# Reading a minibinder interface on a replication protein

The target is a replication protein from Gammaproteobacteria, possibly a single domain of it: MMTEVNTQRTVLPISDAAFNNRVAMKQAYSKLSFQKRPTVLLTLTVKEPKGDHGNWLVSDELFIQKANLLLRWINAELYGRKFKKKEAGLTGFGCLEKQANQQPHTHLAITTRLAPKTIKKMKNALYQKIKKINLFEADGVDFQVIGGSDSDFWRVGAYIAKEGRMVTLGPDGII

The starting design is a helical minibinder of 68 residues: MSKKKLTDEEKKELVDIALDLAEKSDDSEGLAKRVLEKAEEVFGPDKDKELIKQIINFALAVFKLMKQ

Folding the sequences together gives this model.
């Protein structure tokens, strides 16, 4: 339990910055989402550890490496194996964060313009390829087609805005 | 002291500055410098340094996204 003296000093300078920064970042992400009008919100989640290995934490670097492997397979399915030479591929923005269990977790708003047929192909490829990567929780992956209204874009941006690290998706993957 | 913090309205203005500069910039190192310089020009130095770092990183990410 904090002492009354320590509580008074701690309250003045530190707590306000954390809350105000979240509001500012929600505005930033929402404005970006309005501008870029993403088509898909993709969520990738680390598999819960089982048995005696329940305290093993996945590093952000390993998570990004495996997410990039998955995205490379999806890009190859959508655009062909030579998609990087063609300067093709999925683009987007998102946030890399920690879940309550301290495992990494990401939401990606895909900004690539995708026809409905291609969105369906992407979803199918995602669910087939994610099974090949042991790190990810297949039941924890989420694929949402974003509606076209301004409020949908606002909500997507505000939803992604977390205290974690902003990431972008481009030809070289998530960075 | 309250001099170290931006008001809520100033924070909204900072986001707009960052987006505008990200759209206009030709290089990432220059962008980070311009966001910092503009924030200090408009709001004064030494205010909300941690938020400004977050907003610079946001601007850099927007820059990357726009160049694709």
């Amino acid at each position: 339990m904090m002492t009354e003296v320590n509580t008074q000093r701690t309250v003045l300078p530190i707590s306000d910055a954390a809350f105000n920064n979240r509001v500012a970042m929600k505005q930033a992400y929402s404005k970006l989402s309005f501008q870029k009008r993403p088509t898909v919100l993709l969520t990738l989640t680390v598999k819960e550890p089982k048995g005696d290995h329940g305290n093993w934490l996945v590093s952000d670097e390993l998570f990004i490496q495996k997410a990039n492997l998955l995205l490379r397979w999806i890009n190859a399915e959508l655009y062909g194996r030579k998609f990087k030479k063609k300067e093709a591929g999925l683009t987007g923005f998102g946030c890399l964060e920690k879940q309550a269990n301290q495992q990494p977790h990401t939401h990606l708003a895909i900004t690539t313009r995708l026809a409905p047929k291609t969105i369906k192909k992407m979803k199918n490829a995602l669910y087939q390829k994610i099974k090949k990567i042991n790190l990810f929780e297949a039941d924890g992956v989420d694929f949402q087609v974003i509606g076209g209204s301004d409020s949908d874009f606002w909500r997507v941006g505000a939803y992604i805005a977390k205290e974690g690290r902003m990431v972008t998706l481009g030809p070289d993957g998530i960075i | 002291m309250s001099k170290k913090k931006l008001t809520d309205e100033e924070k909204k203005e900072l986001v707009d500055i960052a987006l505008d500069l990200a759209e206009k910039s030709d290089d990432s190192e220059g962008l980070a410098k311009r966001v910092l310089e503009k924030a200090e020009e408009v709001f004064g130095p030494d205010k909300d340094k941690e938020l400004i770092k977050q907003i610079i990183n946001f601007a850099l990410a927007v820059f990357k996204l726009m160049k694709q």

The site centres on a helical stretch of the target, where small A24 and A28 and hydrophobic L32 lie beside charged K31. A loop carrying N21 and a strand carrying M166 flank it. From the binder's helix 1, K11, V15 and L19 rest on this stretch, and D16 forms a salt bridge with target K31. From helix 3, L51 meets target N21 and A24, F58 reaches M25, A28, L32 and M166, and A61 touches M166.

All structures and binding effects here, however plausible, are computed predictions rather than measurements. Each round changes the running best, initially the starting design, and is compared with it.

## Round 1: L51N

With L51N, predicted binding is greatly reduced. The binder's leucine lies against target N21 and A24, whereas the asparagine variant cannot be placed reliably. Asparagine is similar in size but polar, so the likely cost is lost hydrophobic contact. The starting design stays.

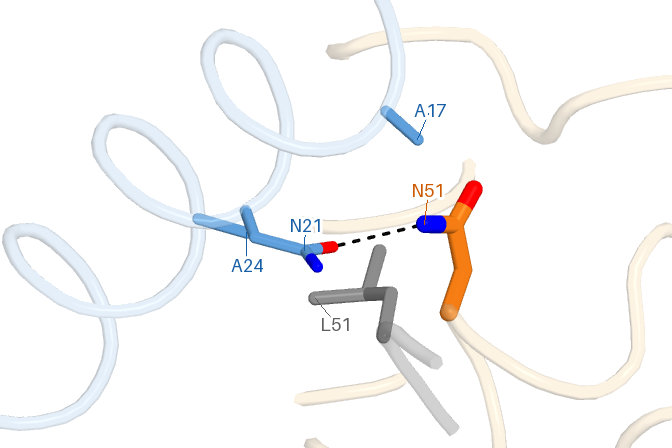
L51N near target A17, N21 and A24, with the old side chain gray, the new one orange and target residues blue. Throughout, dashed lines are the polar contacts of just the one model drawn; only those that persist from model to model count as bonds in the text.

## Round 2: K11R and A61K

Together, K11R and A61K give a predicted gain. Binder R11 touches target A24 just as lysine does. At position 61, alanine only touches target M166, but lysine also reaches T168 and hydrogen bonds to the backbones of M166 and I175. Its long chain and terminal amine offer a plausible explanation, although neither change is tested alone. Both enter the running best.

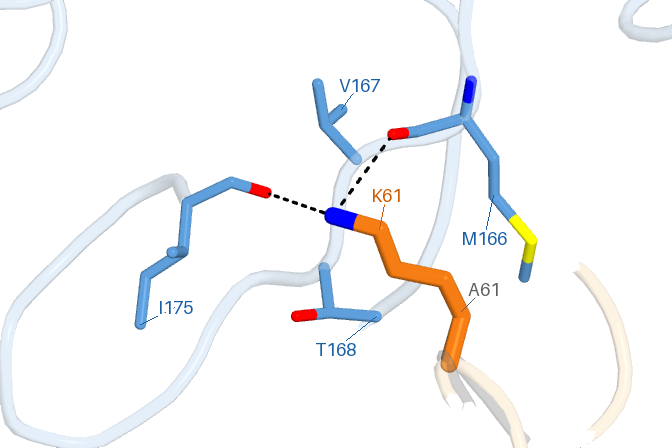
A61K beside target M166, V167, T168 and I175.

## Round 3: L51E and Q54D

The pair L51E and Q54D is predicted to bind much worse. Binder L51 loses its place against target N21 and A24, and Q54 its faint contact with N21 and M25, as no dependable binding mode emerges. Carboxylates are costly to shield from water without a positive partner, which may be the difficulty. Neither change is kept.

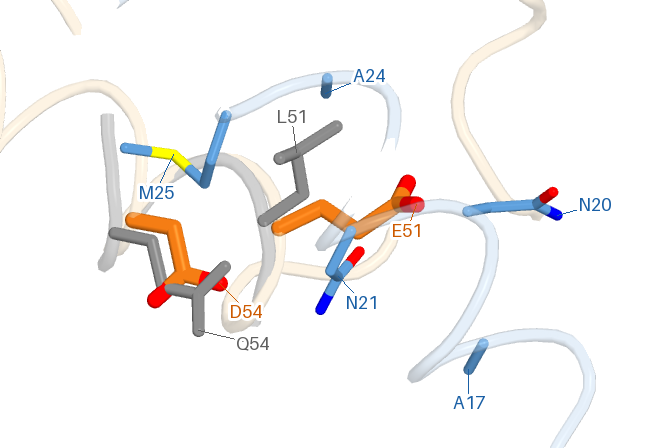
L51E and Q54D laid onto the earlier pose, near target N20, N21, A24 and M25.

## Round 4: R11I and E50F

Predicted affinity is much higher with R11I and E50F. Binder I11 adds target V23 to the A24 contact made by arginine. F50 only grazes target N20, much as glutamate grazes N21.

The binder also shifts. Its D8 and K12 reach target V23 and its V15 reaches A24, while D16 loses the salt bridge to K31, L51 leaves A24 and F58 leaves M25. A compact side chain at 11 may let helix 1 settle over the small hydrophobic patch, but a contribution from F50 cannot be excluded. Both changes are carried forward.

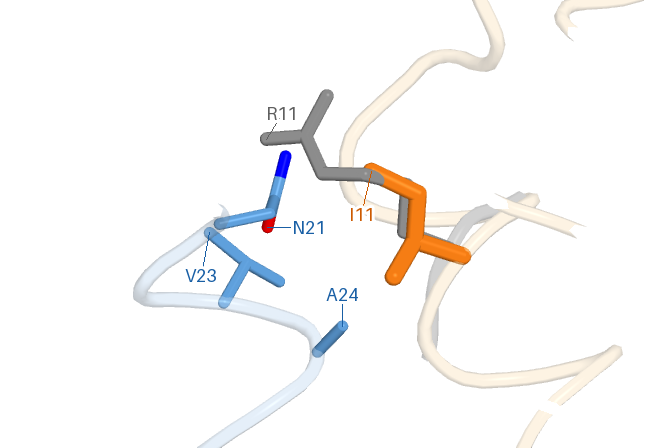
R11I near target N21, V23 and A24, with the old binder laid onto the new pose.

## Round 5: L51A and K61R

Combining L51A with K61R brings a large predicted loss. In the running best, binder L51 touches target N21, and K61 hydrogen bonds to the M166 backbone despite the nearby positive R165. The variant has no trustworthy placement. Alanine removes hydrophobic bulk, and arginine may fit the backbone site poorly; either could be responsible. Both are dropped.

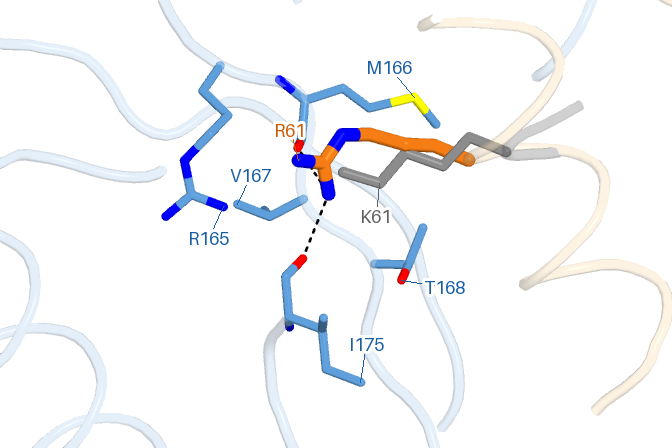
K61R beside target R165, M166, T168 and I175.

## Round 6: L51F

On its own, L51F is expected to hurt binding badly. Phenylalanine keeps leucine's contact with target N21 and adds F19, but the binder moves: its D20 loses a salt bridge to target K31, and its F58 leaves L32. Since smaller and polar replacements also fare poorly, position 51 seems to need leucine's shape as well as its hydrophobicity. L51 stays.

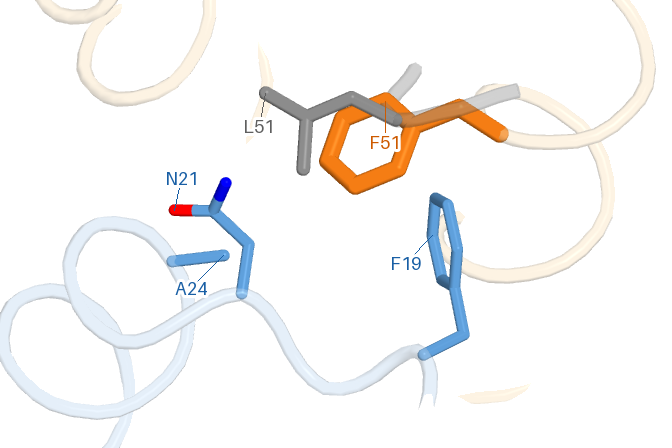
L51F near target F19, N21 and A24.

## Round 7: I11M and K12R

With I11M and K12R, predicted affinity is far lower. Binder M11 retains target A24 but loses V23, and R12 only brushes Q27 where lysine lies against both V23 and Q27. As the binder shifts, its D16 trades a hydrogen bond to Q27 for the salt bridge to K31, and its D8 also leaves V23. The longer side chains may unseat helix 1 from that patch. The running best stands.

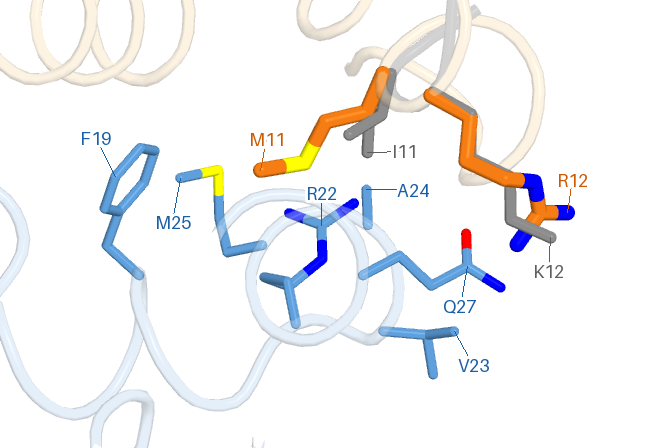
I11M and K12R near target V23, A24 and Q27, with the old binder laid onto the new pose.

## Round 8: D16Q

D16Q sharply reduces predicted binding. The binder's aspartate hydrogen bonds to target Q27, while the glutamine variant finds no well-defined position. Glutamine can also hydrogen bond, but it is longer and neutral, so the site may prefer a short, negative group near target K31. Aspartate is retained.

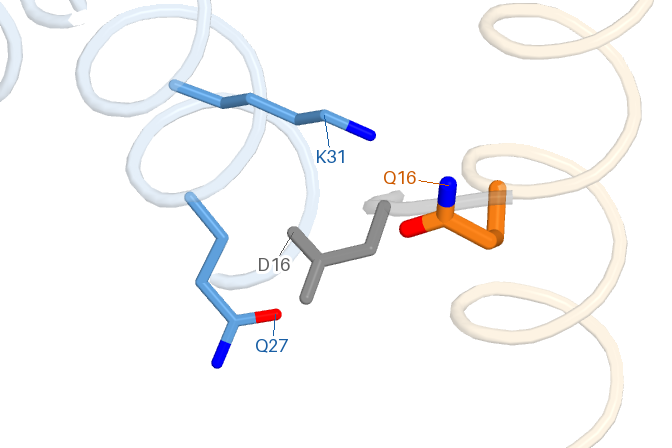
D16Q beside target Q27 and K31.

## Round 9: N57S

N57S leaves predicted binding essentially unchanged. The binder's asparagine touches target I14 and hydrogen bonds to the S15 backbone. Serine touches A17 instead, as does binder F58. These contacts along the edge of the site appear interchangeable, and the running best keeps N57.

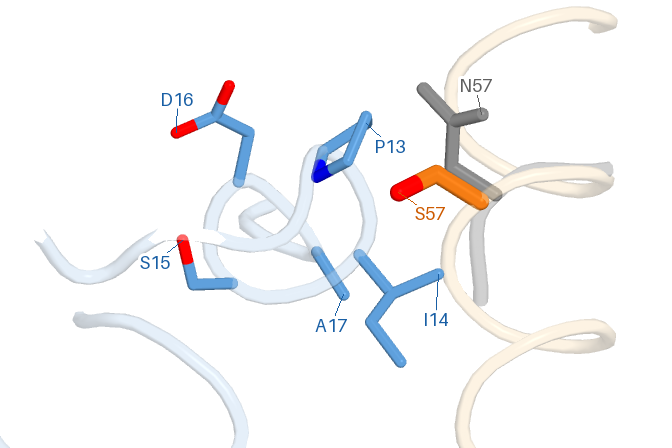
N57S near target I14, S15 and A17.

## Round 10: L19I and K61E

Making L19I and K61E together produces a large predicted loss. Binder L19 lies across target A28, K31 and L32, with its backbone hydrogen bonded to Q35; isoleucine keeps only K31. E61 removes the like-charge pairing with target R165 and forms hydrogen bonds with T168, yet the binder shifts and its D8 and K12 leave V23. New polar contacts apparently do not repay the losses along helix 1, though the two changes cannot be separated. Neither is adopted.

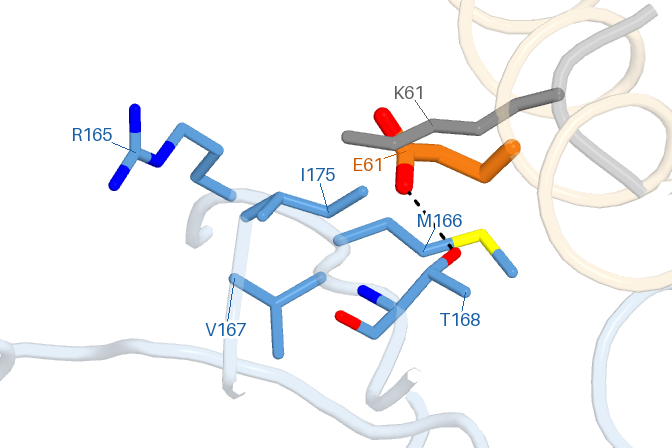
K61E beside target R165, M166, V167 and T168.

## Round 11: V15I and Q54T

Predicted affinity is lower for V15I with Q54T. Binder I15 keeps target Q27 and A28 but trades A24 for K31. T54 exchanges glutamine's contact with target F19 for M25 and a hydrogen bond to N21. Binder D8, I11 and K12 all slide off V23, suggesting again that this patch matters. The running best is unchanged.

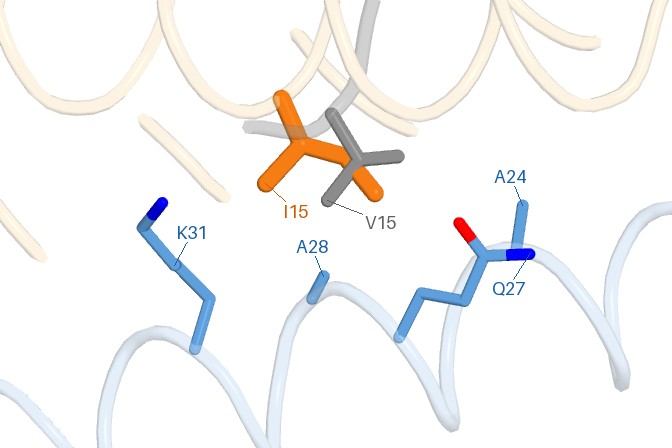
V15I near target A24, Q27, A28 and K31.

## Round 12: D16H

The D16H variant is predicted to bind far worse. Its placement is uncertain, so nothing reliably replaces the hydrogen bond from binder D16 to target Q27. Histidine, like glutamine, is larger than aspartate and lacks its negative charge, and either difference could matter. D16 stays.

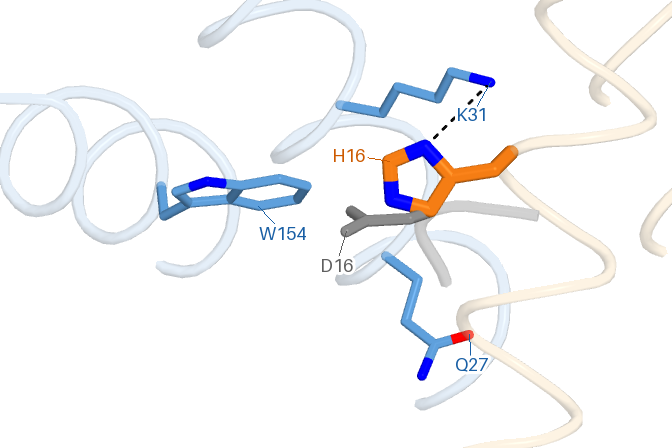
D16H near target Q27, K31 and W154.

## Round 13: I11T

With I11T, predicted binding is improved. Binder T11 touches target V23 and A24 just as isoleucine does, so the contacts do not explain the gain. Threonine keeps the branch next to the backbone while being smaller and more polar, which may suit this position. T11 joins the running best.

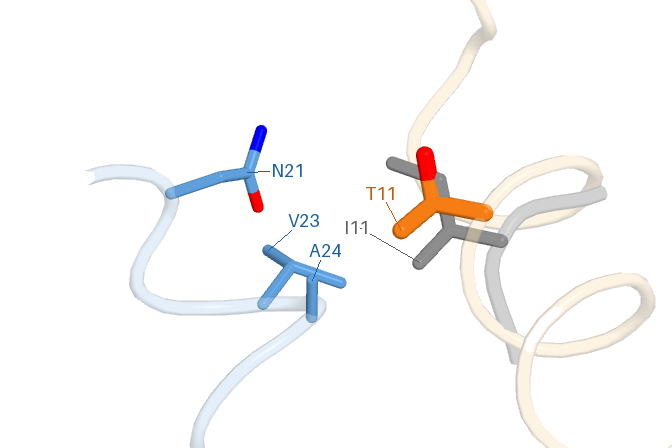
I11T near target N21, V23 and A24.

## Round 14: L51D and Q54K

Predicted binding falls steeply with L51D and Q54K. In the running best, binder L51 meets target N21, while Q54 rests on F19 and hydrogen bonds to the A18 backbone. The variant has no credible bound arrangement. Replacing leucine may be enough to explain this, so the effect of K54 remains unknown. Both changes are discarded.

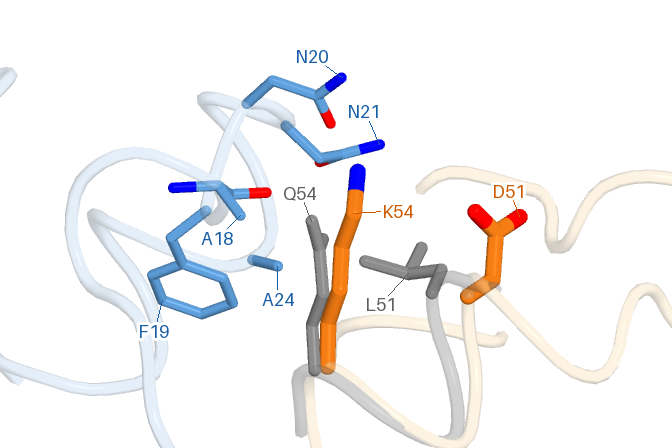
L51D and Q54K laid onto the earlier pose, near target A18, F19 and N21.

## Round 15: T11F and N57M

T11F with N57M is expected to hurt binding severely. The binder adopts a different pose, with F11 against target F19, R22, A24 and M25 and away from V23. M57 makes no lasting contact, whereas asparagine skims target I14. The ring is probably too bulky for threonine's place, although M57 is not tested separately. Neither is carried forward.

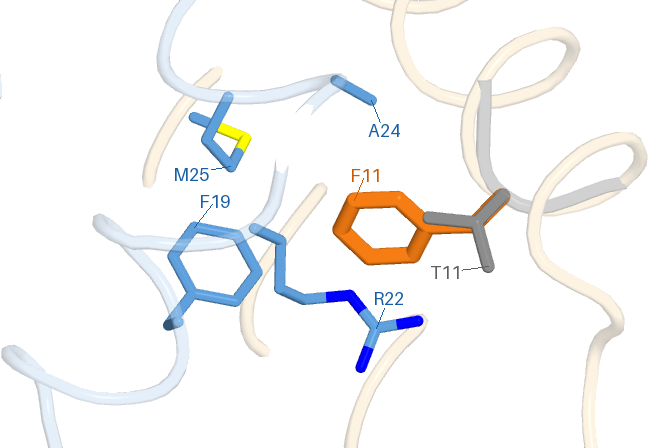
T11F near target F19, R22, A24 and M25, with the old binder laid onto the new pose.

## Round 16: D8E and K12E

For D8E with K12E, predicted affinity is much lower. Both binder positions still touch target V23, and E12 still meets Q27. The binder nevertheless shifts, and its L19 loses target A28, L32 and the hydrogen bond to Q35. The charge reversal at 12 may contribute, but the local contacts do not explain the movement. D8 and K12 remain.

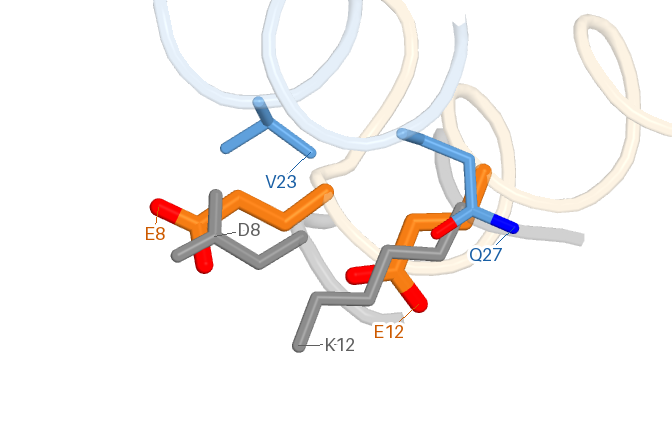
D8E and K12E beside target V23 and Q27.

## Round 17: Q54D and F58L

A large predicted loss follows Q54D and F58L. Binder D54 makes no steady contact, giving up target F19 and the hydrogen bond to A18. Where binder F58 spans target F19, A28, Y29, L32 and M166, leucine reaches only A28 and M166. The binder shifts, and its L19 and D20 lose their hydrogen bonds to Q35. Both shorter side chains plausibly leave the site underfilled, and neither is kept.

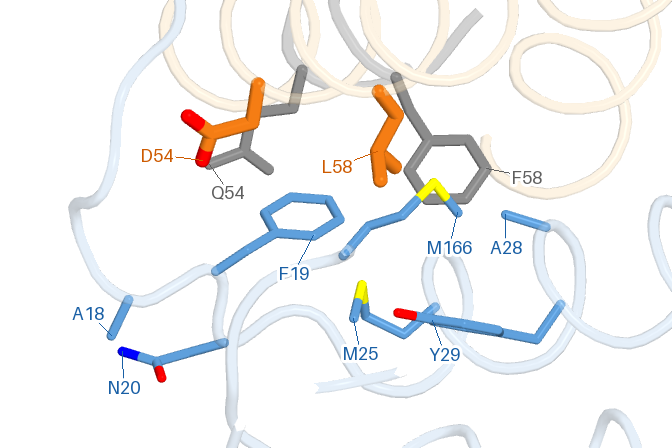
Q54D and F58L near target A18, F19, A28, Y29 and M166.

## Round 18: K12R and L65I

With K12R and L65I, predicted binding is strongly reduced. Binder R12 keeps target V23 but loses Q27. I65 adds target L32, F93 and M166 to leucine's contact with T168, yet the binder shifts, pulling its D8 off V23 and its T11 off both V23 and A24. The gains on helix 3 seem to come at the expense of helix 1. Both changes are dropped.

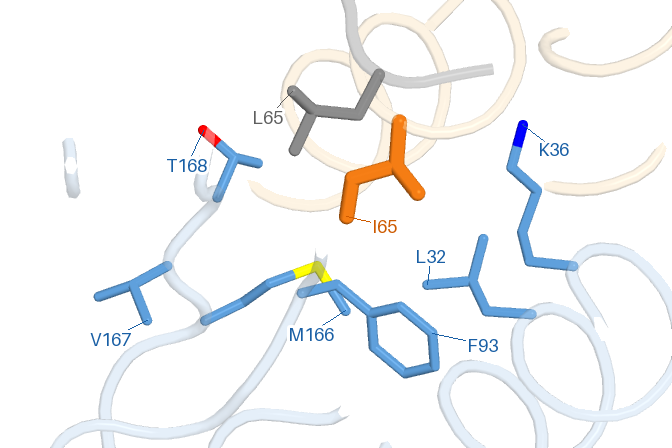
L65I near target L32, F93, M166 and T168, with the old binder laid onto the new pose.

## The overall best design

The best design comes from round 13 and differs from the start by K11T, E50F and A61K. Its predicted affinity is much higher than the starting design's, and its interface is modelled with confidence.

Its sequence is: MSKKKLTDEETKELVDIALDLAEKSDDSEGLAKRVLEKAEEVFGPDKDKFLIKQIINFALKVFKLMKQ

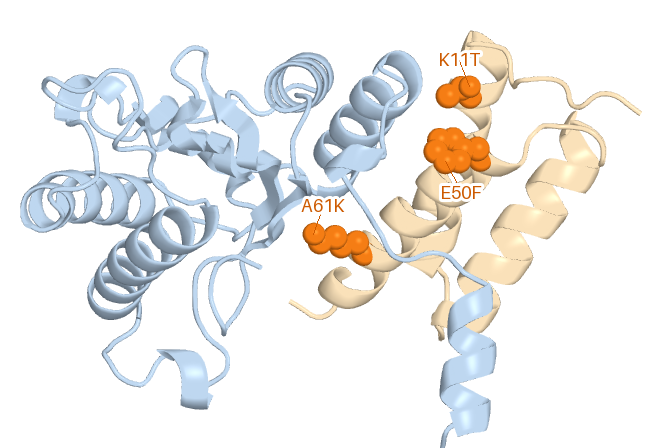
The final complex, with the target pale blue, the binder pale orange and side chains that differ from the start as orange spheres.

## What this target wants from a binder

On helix 1, the predictions favor a compact, branched side chain at binder position 11, with threonine the best tried, over target V23 and A24. Binder D8, K12 and V15 surround it, and L19 covers target A28, K31 and L32. Aspartate is favored at 16, hydrogen bonding to target Q27, while binder D20 pairs with K31 and Q35.

On helix 3, they favor leucine at 51, where every replacement, alone or paired, brings a large predicted loss. The best design also has Q54 against target A18 and F19, an aromatic F58 in the central hydrophobic patch, and K61 reaching the M166 backbone. These preferences, like those at 8, 12, 15 and 19, rest on paired changes and are less certain. Position 57 tolerates serine, and the role of F50 is unresolved.

The predictions argue against long or bulky side chains at 11, larger side chains without a negative charge at 16, and polar or aromatic ones at 51. They also disfavor extra local contacts that come with helix 1 sliding off target V23 and A24 or binder L19 leaving target L32.